# Mutating a minibinder against a Halomonas DUF2188 protein

The target was a DUF2188 domain-containing protein from Halomonas.

Target sequence: MSKLPTEIRIRRANGDSYAASGGGQRATCSWSPMEAARRCADKLAGENKHRLERLEAQPGDSEAGVLYRFQVVPLGGEA

Starting binder sequence: MRRLLREMRRLKADLDRFIRENGIEDFGVELYFEGGEPMINEQRPIPDKRLRRKLRRFEKRFRKKAMRLLRRYLGDSPRLFRRFREEWERQ

Folding the sequences together gives this model.
């Protein structure tokens, strides 16, 4: 398992949608931040080749408009 | 707060029934709350595209109901969302 994990950050976008970005990729979803993150992670690690784990908020996220953080985990881990 | 928790548990039971009826328990579909929003996430990818689509449709409807409850009982109060999340995670 790589020790350089890719993080996806979710911000609110125009029109009450969600915008996910991370690892040089971006995606949006009009109804769910988790779905926006899934779409972004699909581009990073391949459709159906990853899972998302939630991460805790970091200092300064509120001021930067970051609503949520996710860790992209390629393949299901054993432990 | 008590009524919100009761109604949200009923919605959680609906999710649990959906998971059981569609045979997707092995994929680790869970509900949690982050920033006052409900999140449904599977720990393993569901290979059947039709089941994934069915879950997303259920998730969309679930989110509408859950957000309505949160708004009705908690309004826009960050303090009340934190209280709800703490109570939800306690049980």
């Amino acid at each position: 398992m790589s020790k350089l994990p890719t993080e996806i950050r979710i911000r609110r976008a125009n029109g009450d949608s969600y915008a996910a970005s991370g690892g040089g990729q971006r995606a949006t979803c009009s109804w769910s931040p988790m779905e926006a993150a899934r779409r972004c992670a699909d581009k990073l690690a391949g459709e159906n080749k990853h899972r998302l784990e939630r991460l805790e908020a970091q200092p300064g996220d509120s001021e930067a408009g970051v609503l949520y953080r996710f860790q992209v985990v390629p393949l299901g881990g054993e432990a | 707060m008590r009524r919100l928790l009761r109604e949200m548990r009923r919605l959680k039971a609906d999710l649990d029934r959906f998971i059981r009826e569609n045979g997707i328990e092995d994929f680790g579909v869970e509900l949690y709350f982050e920033g006052g929003e409900p999140m449904i996430n599977e720990q393993r990818p569901i290979p059947d595209k039709r089941l994934r689509r069915k879950l997303r449709r259920f998730e969309k409807r679930f989110r509408k109901k859950a957000m309505r409850l949160l708004r009705r009982y908690l309004g826009d109060s960050p303090r009340l969302f934190r209280r709800f999340r703490e109570e939800w995670e306690r049980q």

All structures and binding changes described here were computed, and none was measured in the lab.

## M39S

Binder M39, on the second strand, lay against target Y68. With serine in its place, the binder was predicted to hold the target more loosely, and the starting design remained the baseline. The mutant could not be placed reliably on the target. Serine is short and polar, so it probably gave up the nonpolar contact that methionine made with the tyrosine ring.

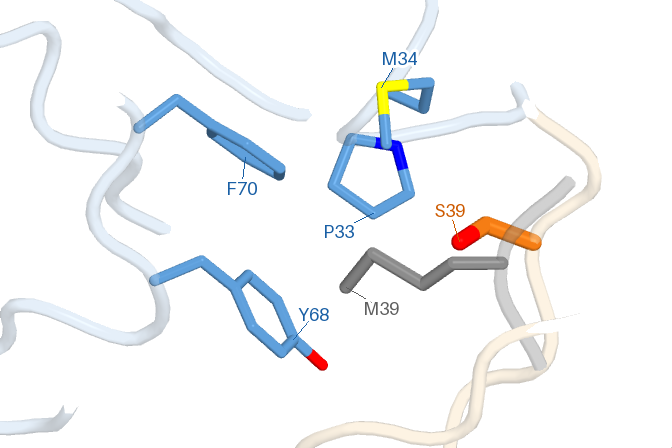
M39S overlaid on the baseline pose, with the old side chain in gray, the new one in orange, and target P33, M34, Y68 and F70 in blue. These views use one predicted model apiece and draw its polar contacts as dashes; only those that persist from model to model count as bonds in the text.

## E59R

E59, on the binder's second helix, rested on target W31 and formed a salt bridge with target R38. The predicted consequence of E59R for complex formation was a loss, and the mutation was dropped. No dependable binding mode emerged, but reversing the charge would presumably replace the attraction to R38 with repulsion.

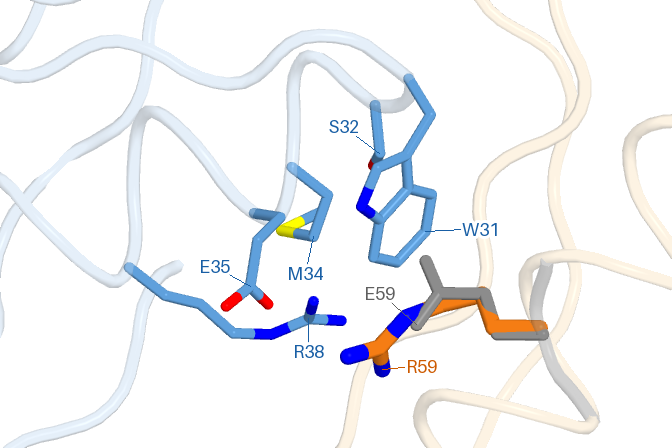
E59R superimposed on the baseline pose, with target W31, S32, M34, E35 and R38.

## I40V

Binder I40, on the second strand, hydrogen-bonded to target R38 through its backbone. The I40V mutant was flagged as probably tighter in the prediction, and it became the baseline. Valine kept the backbone bond, and neighbouring binder M39 gained a contact with target P33. Both isoleucine and valine are beta-branched and suit a strand, so the smaller residue may simply have let this segment settle better against the target.

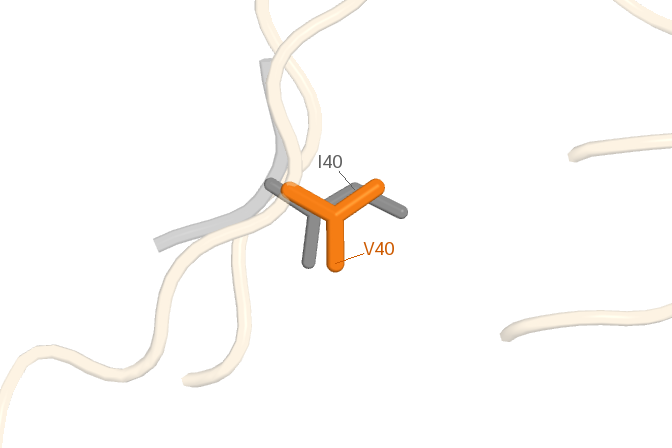
I40V, with no target residue near enough to be drawn.

## M39Y

In the I40V baseline, binder M39 sat among target P33, M34 and Y68. When tyrosine was put there, predicted binding went down sharply, and methionine stayed. The modelled complex was too uncertain to read contacts from. The rigid ring or its hydroxyl could have been at fault in this largely nonpolar patch, and this mutant alone could not separate the two.

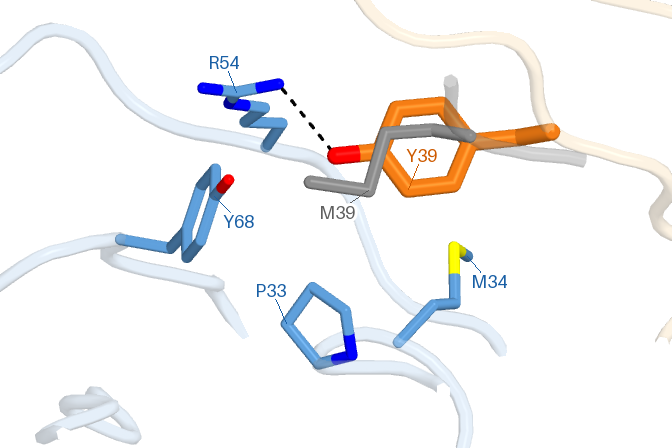
M39Y beside target P33, M34, R54 and Y68.

## P45L

P45, in a binder loop, made contact with target N48 and L75. Leucine was evaluated in its place, and the computed verdict was strongly unfavorable, so proline was kept. The mutant had no well-defined position on the target. Proline restricts the backbone, and a likely explanation is that the loop needed this restraint to present itself properly.

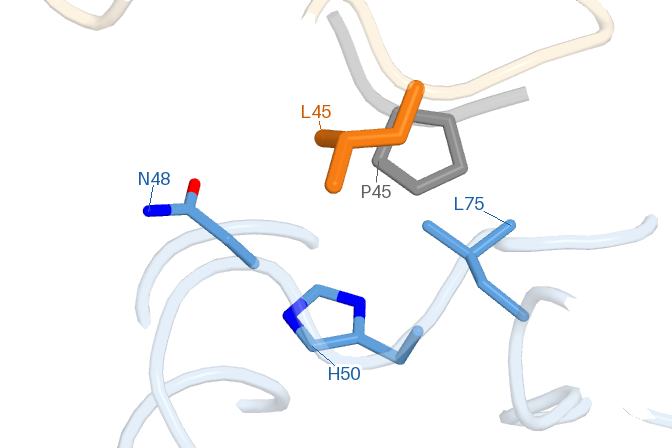
P45L with target N48, H50 and L75.

## Q43G

Binder Q43, also in a loop, only grazed target R51. Once it became glycine, the binder was predicted to bind far more loosely, and the baseline stood. No trustworthy arrangement of the complex was found, and so marginal a contact does not explain the size of the loss. Glycine may have made the segment following the second strand too flexible.

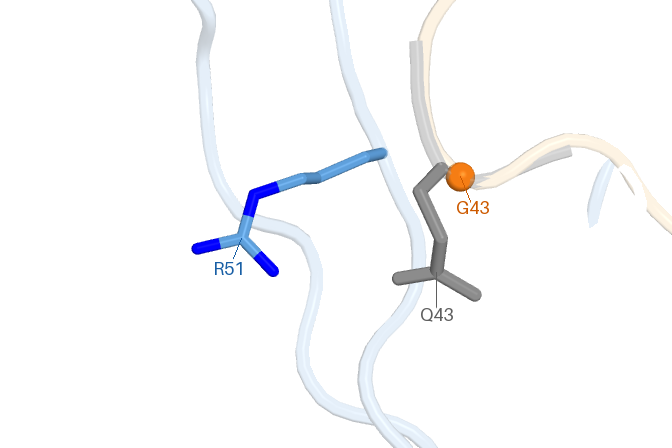
Q43G placed on the baseline pose, next to target R51.

## N41Q

On the binder's second strand, N41 leaned on target M34 and hydrogen-bonded to target R38. Lengthening it to glutamine brought a predicted loss in binding, and the mutation was set aside. Q41 still touched M34, but its hydrogen bond went to the backbone of target L52. Binder M39 also lost target P33, and binder R56 lost its salt bridge with target E35. The extra methylene seems to have carried the amide away from a more useful partner.

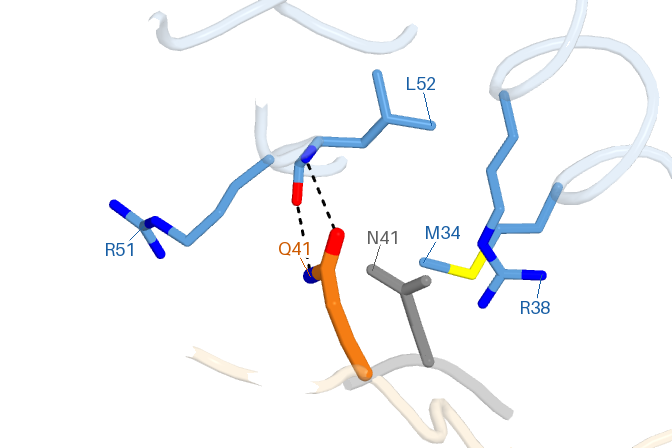
N41Q among target M34, R38, R51 and L52.

## N41H

The same binder asparagine, with its contact to target M34 and hydrogen bond to target R38, was next changed to histidine. The prediction marked this mutant as probably looser than the baseline, and N41 was retained. Like glutamine, histidine kept M34 and traded R38 for the backbone of target L52. This time nothing was lost elsewhere, which points to the missing R38 bond as a cost common to both mutants.

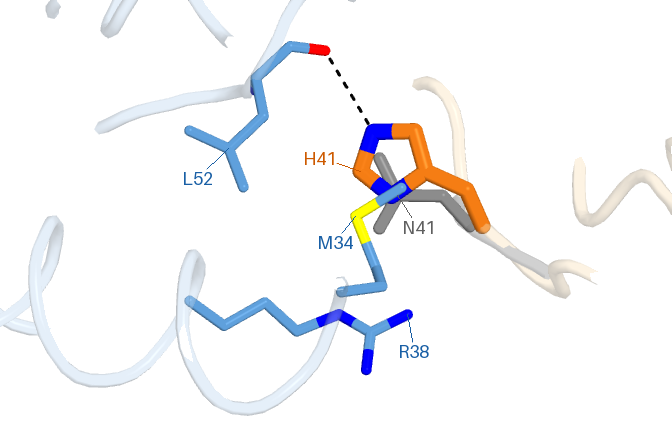
N41H with target M34, R38 and L52.

## M39F

Binder M39, still lying against target P33, M34 and Y68, was changed to phenylalanine. With this mutation applied, predicted binding went up substantially, and I40V+M39F became the baseline. F39 kept the methionine's partners and also reached target F70, although the salt bridge between binder R56 and target E35 disappeared.

The ring probably filled this nonpolar, partly aromatic patch more completely than methionine, whereas serine would have left it empty. Tyrosine differs from phenylalanine only by its hydroxyl, so its poor result suggests that the site had no room or no hydrogen-bonding partner for that group.

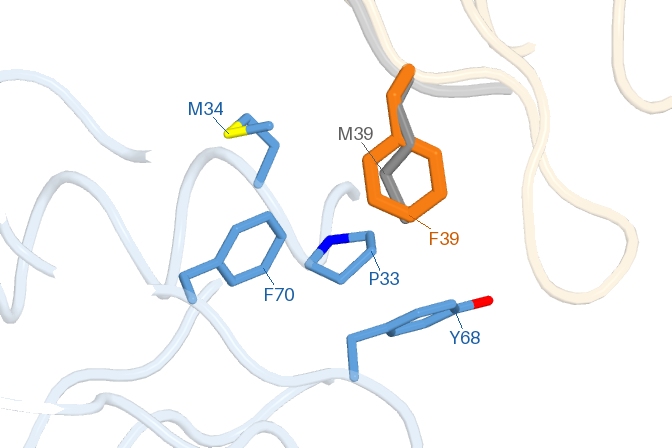
M39F among target P33, M34, Y68 and F70.

## G35Q

G35, in the loop between the binder's strands, made a backbone hydrogen bond to target Y68. On evaluation, G35Q was predicted to be highly unfavorable for binding, and it was not carried forward. Q35 lay against Y68 and hydrogen-bonded to target R54 and the backbone of target L67. Around it, binder E34 shifted from Y68 to R54, binder Y32 lost R54, and binder F39 lost target F70. The turn may have needed glycine's backbone freedom, and the new hydrogen bonds apparently did not repay the disturbed packing.

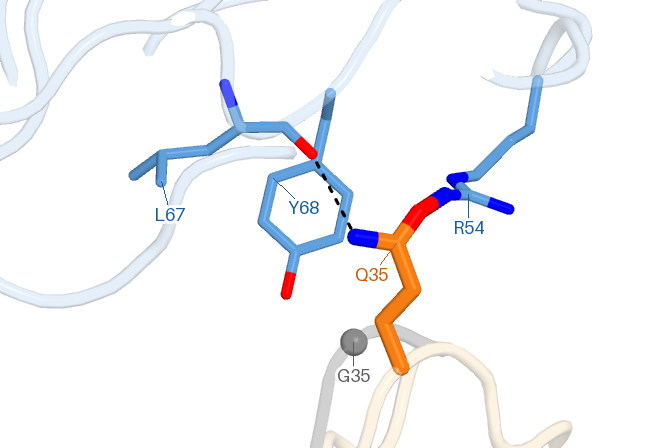
G35Q with target R54, L67 and Y68.

## Q43G on the I40V+M39F baseline

Binder Q43, which still only brushed target R51, was again replaced by glycine, now with F39 present. The resulting binder was expected to hold the target much more loosely, and glutamine stayed. Once more the complex could not be modelled with confidence. The same outcome in both backgrounds fits a role for this residue in shaping the loop, though the contacts cannot establish that.

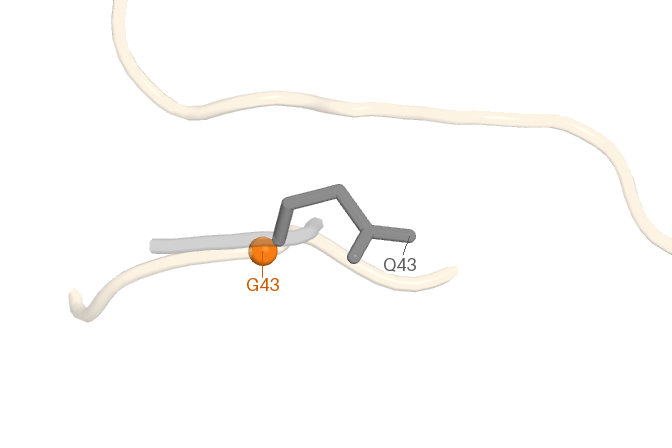
Q43G overlaid on the baseline pose, with no target residue close enough to show.

## E59Y

Binder E59, which touched target W31 and paired with target R38, was changed to tyrosine. For complex formation, the computed consequence was a large loss, and the baseline was unchanged. The mutant's placement was unreliable. An aromatic ring might in principle stack on W31, but both tyrosine and arginine removed the negative charge facing R38, so the salt bridge was probably what mattered here.

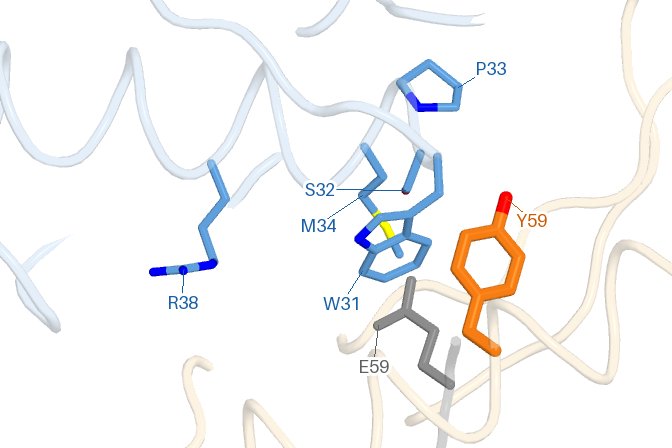
E59Y beside target W31, S32, P33, M34 and R38.

## R63Y

R63, on the binder's second helix, lay across target W31 and S32 and hydrogen-bonded to target Y18 and the W31 backbone. R63Y was flagged in the prediction as probably far looser, so arginine was kept. Tyrosine preserved the Y18 bond and the packing against W31, but lost the backbone bond and the S32 contact. Elsewhere, binder E37 stopped packing against target Y68, while binder E34 picked up target R54 and binder R56 regained its salt bridge with target E35. Arginine's long, flexible side chain likely followed the target loop in a way that a rigid ring could not.

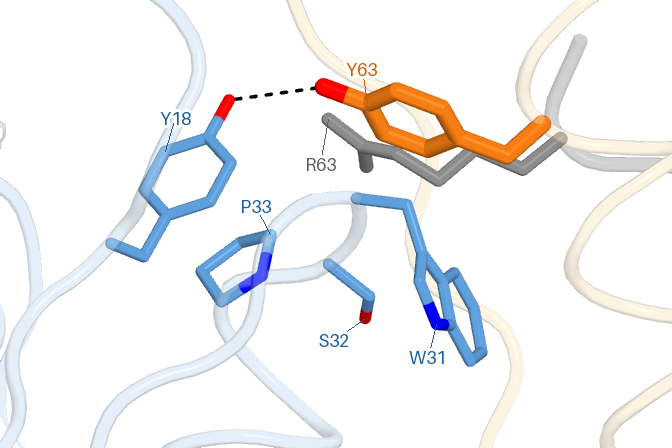
R63Y with target Y18, W31, S32 and P33.

## K60D

Binder K60, on the same helix, rested against target W31. When aspartate was substituted, predicted binding fell steeply, and the mutation was discarded. There was no convincing model of the bound mutant. Lysine can lay its methylenes along an indole ring and offer it a positive charge, and a short, acidic side chain would presumably do neither.

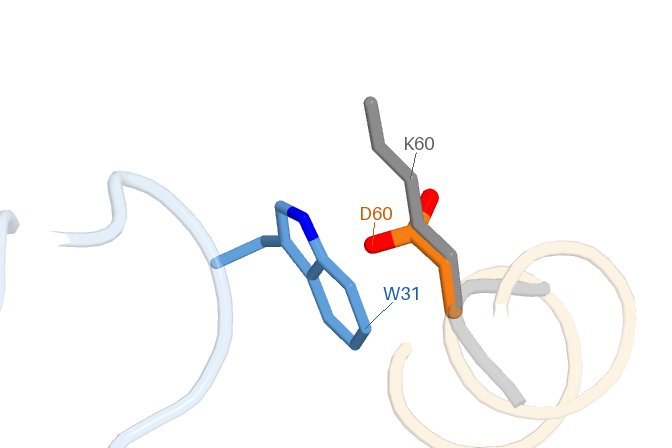
K60D superimposed on the baseline pose, next to target W31.

## R79E

R79, on the binder's third helix, had no persistent contact with the target. The charge reversal was assessed, and the predicted effect on binding was unfavorable, so R79 remained. Glutamate made no lasting contact either, and the interface does not explain the result. An indirect effect on the binder's fold or overall charge is possible.

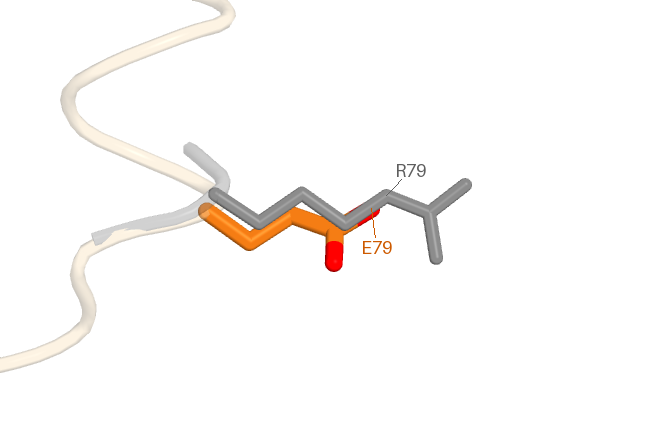
R79E, with no target residue within drawing distance.

## E37D

E37, on the binder's second strand, hydrogen-bonded to target Y18 and Y68 and also lay against Y68. With the shorter aspartate in place, the binder was modelled as binding more loosely, and glutamate was retained. D37 kept its interactions with Y68 but no longer reached Y18. As with G35Q, binder E34 moved from Y68 to target R54, binder Y32 lost R54, and binder F39 lost target F70. Since the charge was unchanged, glutamate's length was probably what allowed it to span the tyrosines.

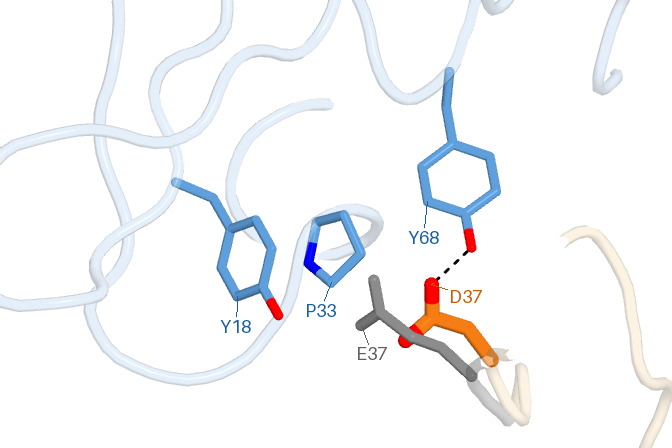
E37D with target Y18, P33 and Y68.

## R56W

Binder R56, on the second helix, pressed against target R38, bringing like charges close together. The predicted result of R56W was a large loss of binding, and the baseline held. No reliable complex was obtained, so the cause is uncertain. Tryptophan would have removed the apparent repulsion, but it may have been too bulky beside R38, which binder V40, N41 and E59 also engaged.

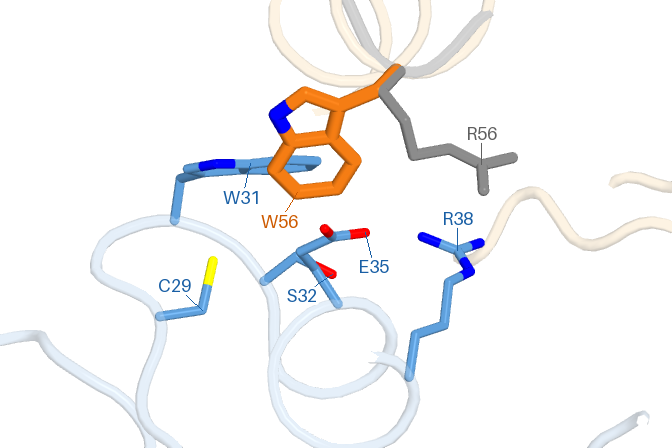
R56W placed on the baseline pose, with target C29, W31, S32, E35 and R38.

## I40V+M39F and what the target wants

The best design carried I40V+M39F. It was predicted to bind far better than the starting design, and its interface was modelled with confidence.

Final binder sequence: MRRLLREMRRLKADLDRFIRENGIEDFGVELYFEGGEPFVNEQRPIPDKRLRRKLRRFEKRFRKKAMRLLRRYLGDSPRLFRRFREEWERQ

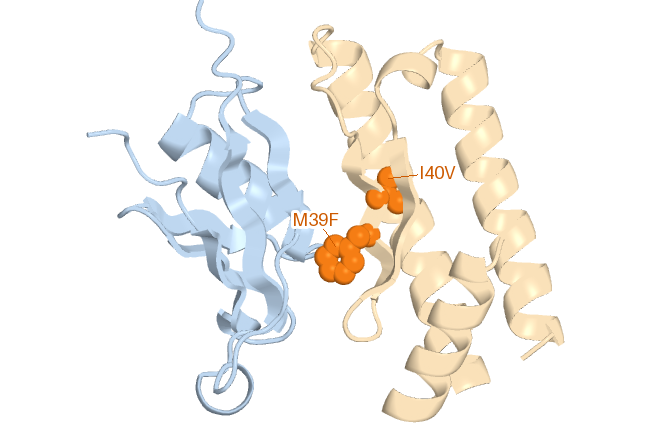
The whole final complex, with the target in pale blue, the binder in pale orange, and the side chains changed by I40V+M39F as orange spheres.

The predictions favored a binder whose second strand set a nonpolar aromatic ring, F39, against target P33, M34, Y68 and F70. Serine and tyrosine both did worse there than methionine. Around that ring, they favored glutamate at binder position 37 to reach target Y18 and Y68, valine over isoleucine at 40, and asparagine at 41 to hydrogen-bond to target R38.

On the binder's second helix, the preference was for an acid at 59 facing target R38, lysine at 60 along target W31, and arginine at 63 to engage target Y18, W31 and S32. The predictions argued against replacing binder G35 or P45 with the larger residues tried, putting glycine at 43, putting tryptophan at 56, or reversing the charge at 79. New hydrogen bonds were not favored when they came at the expense of the bond to target R38 or the packing around binder F39.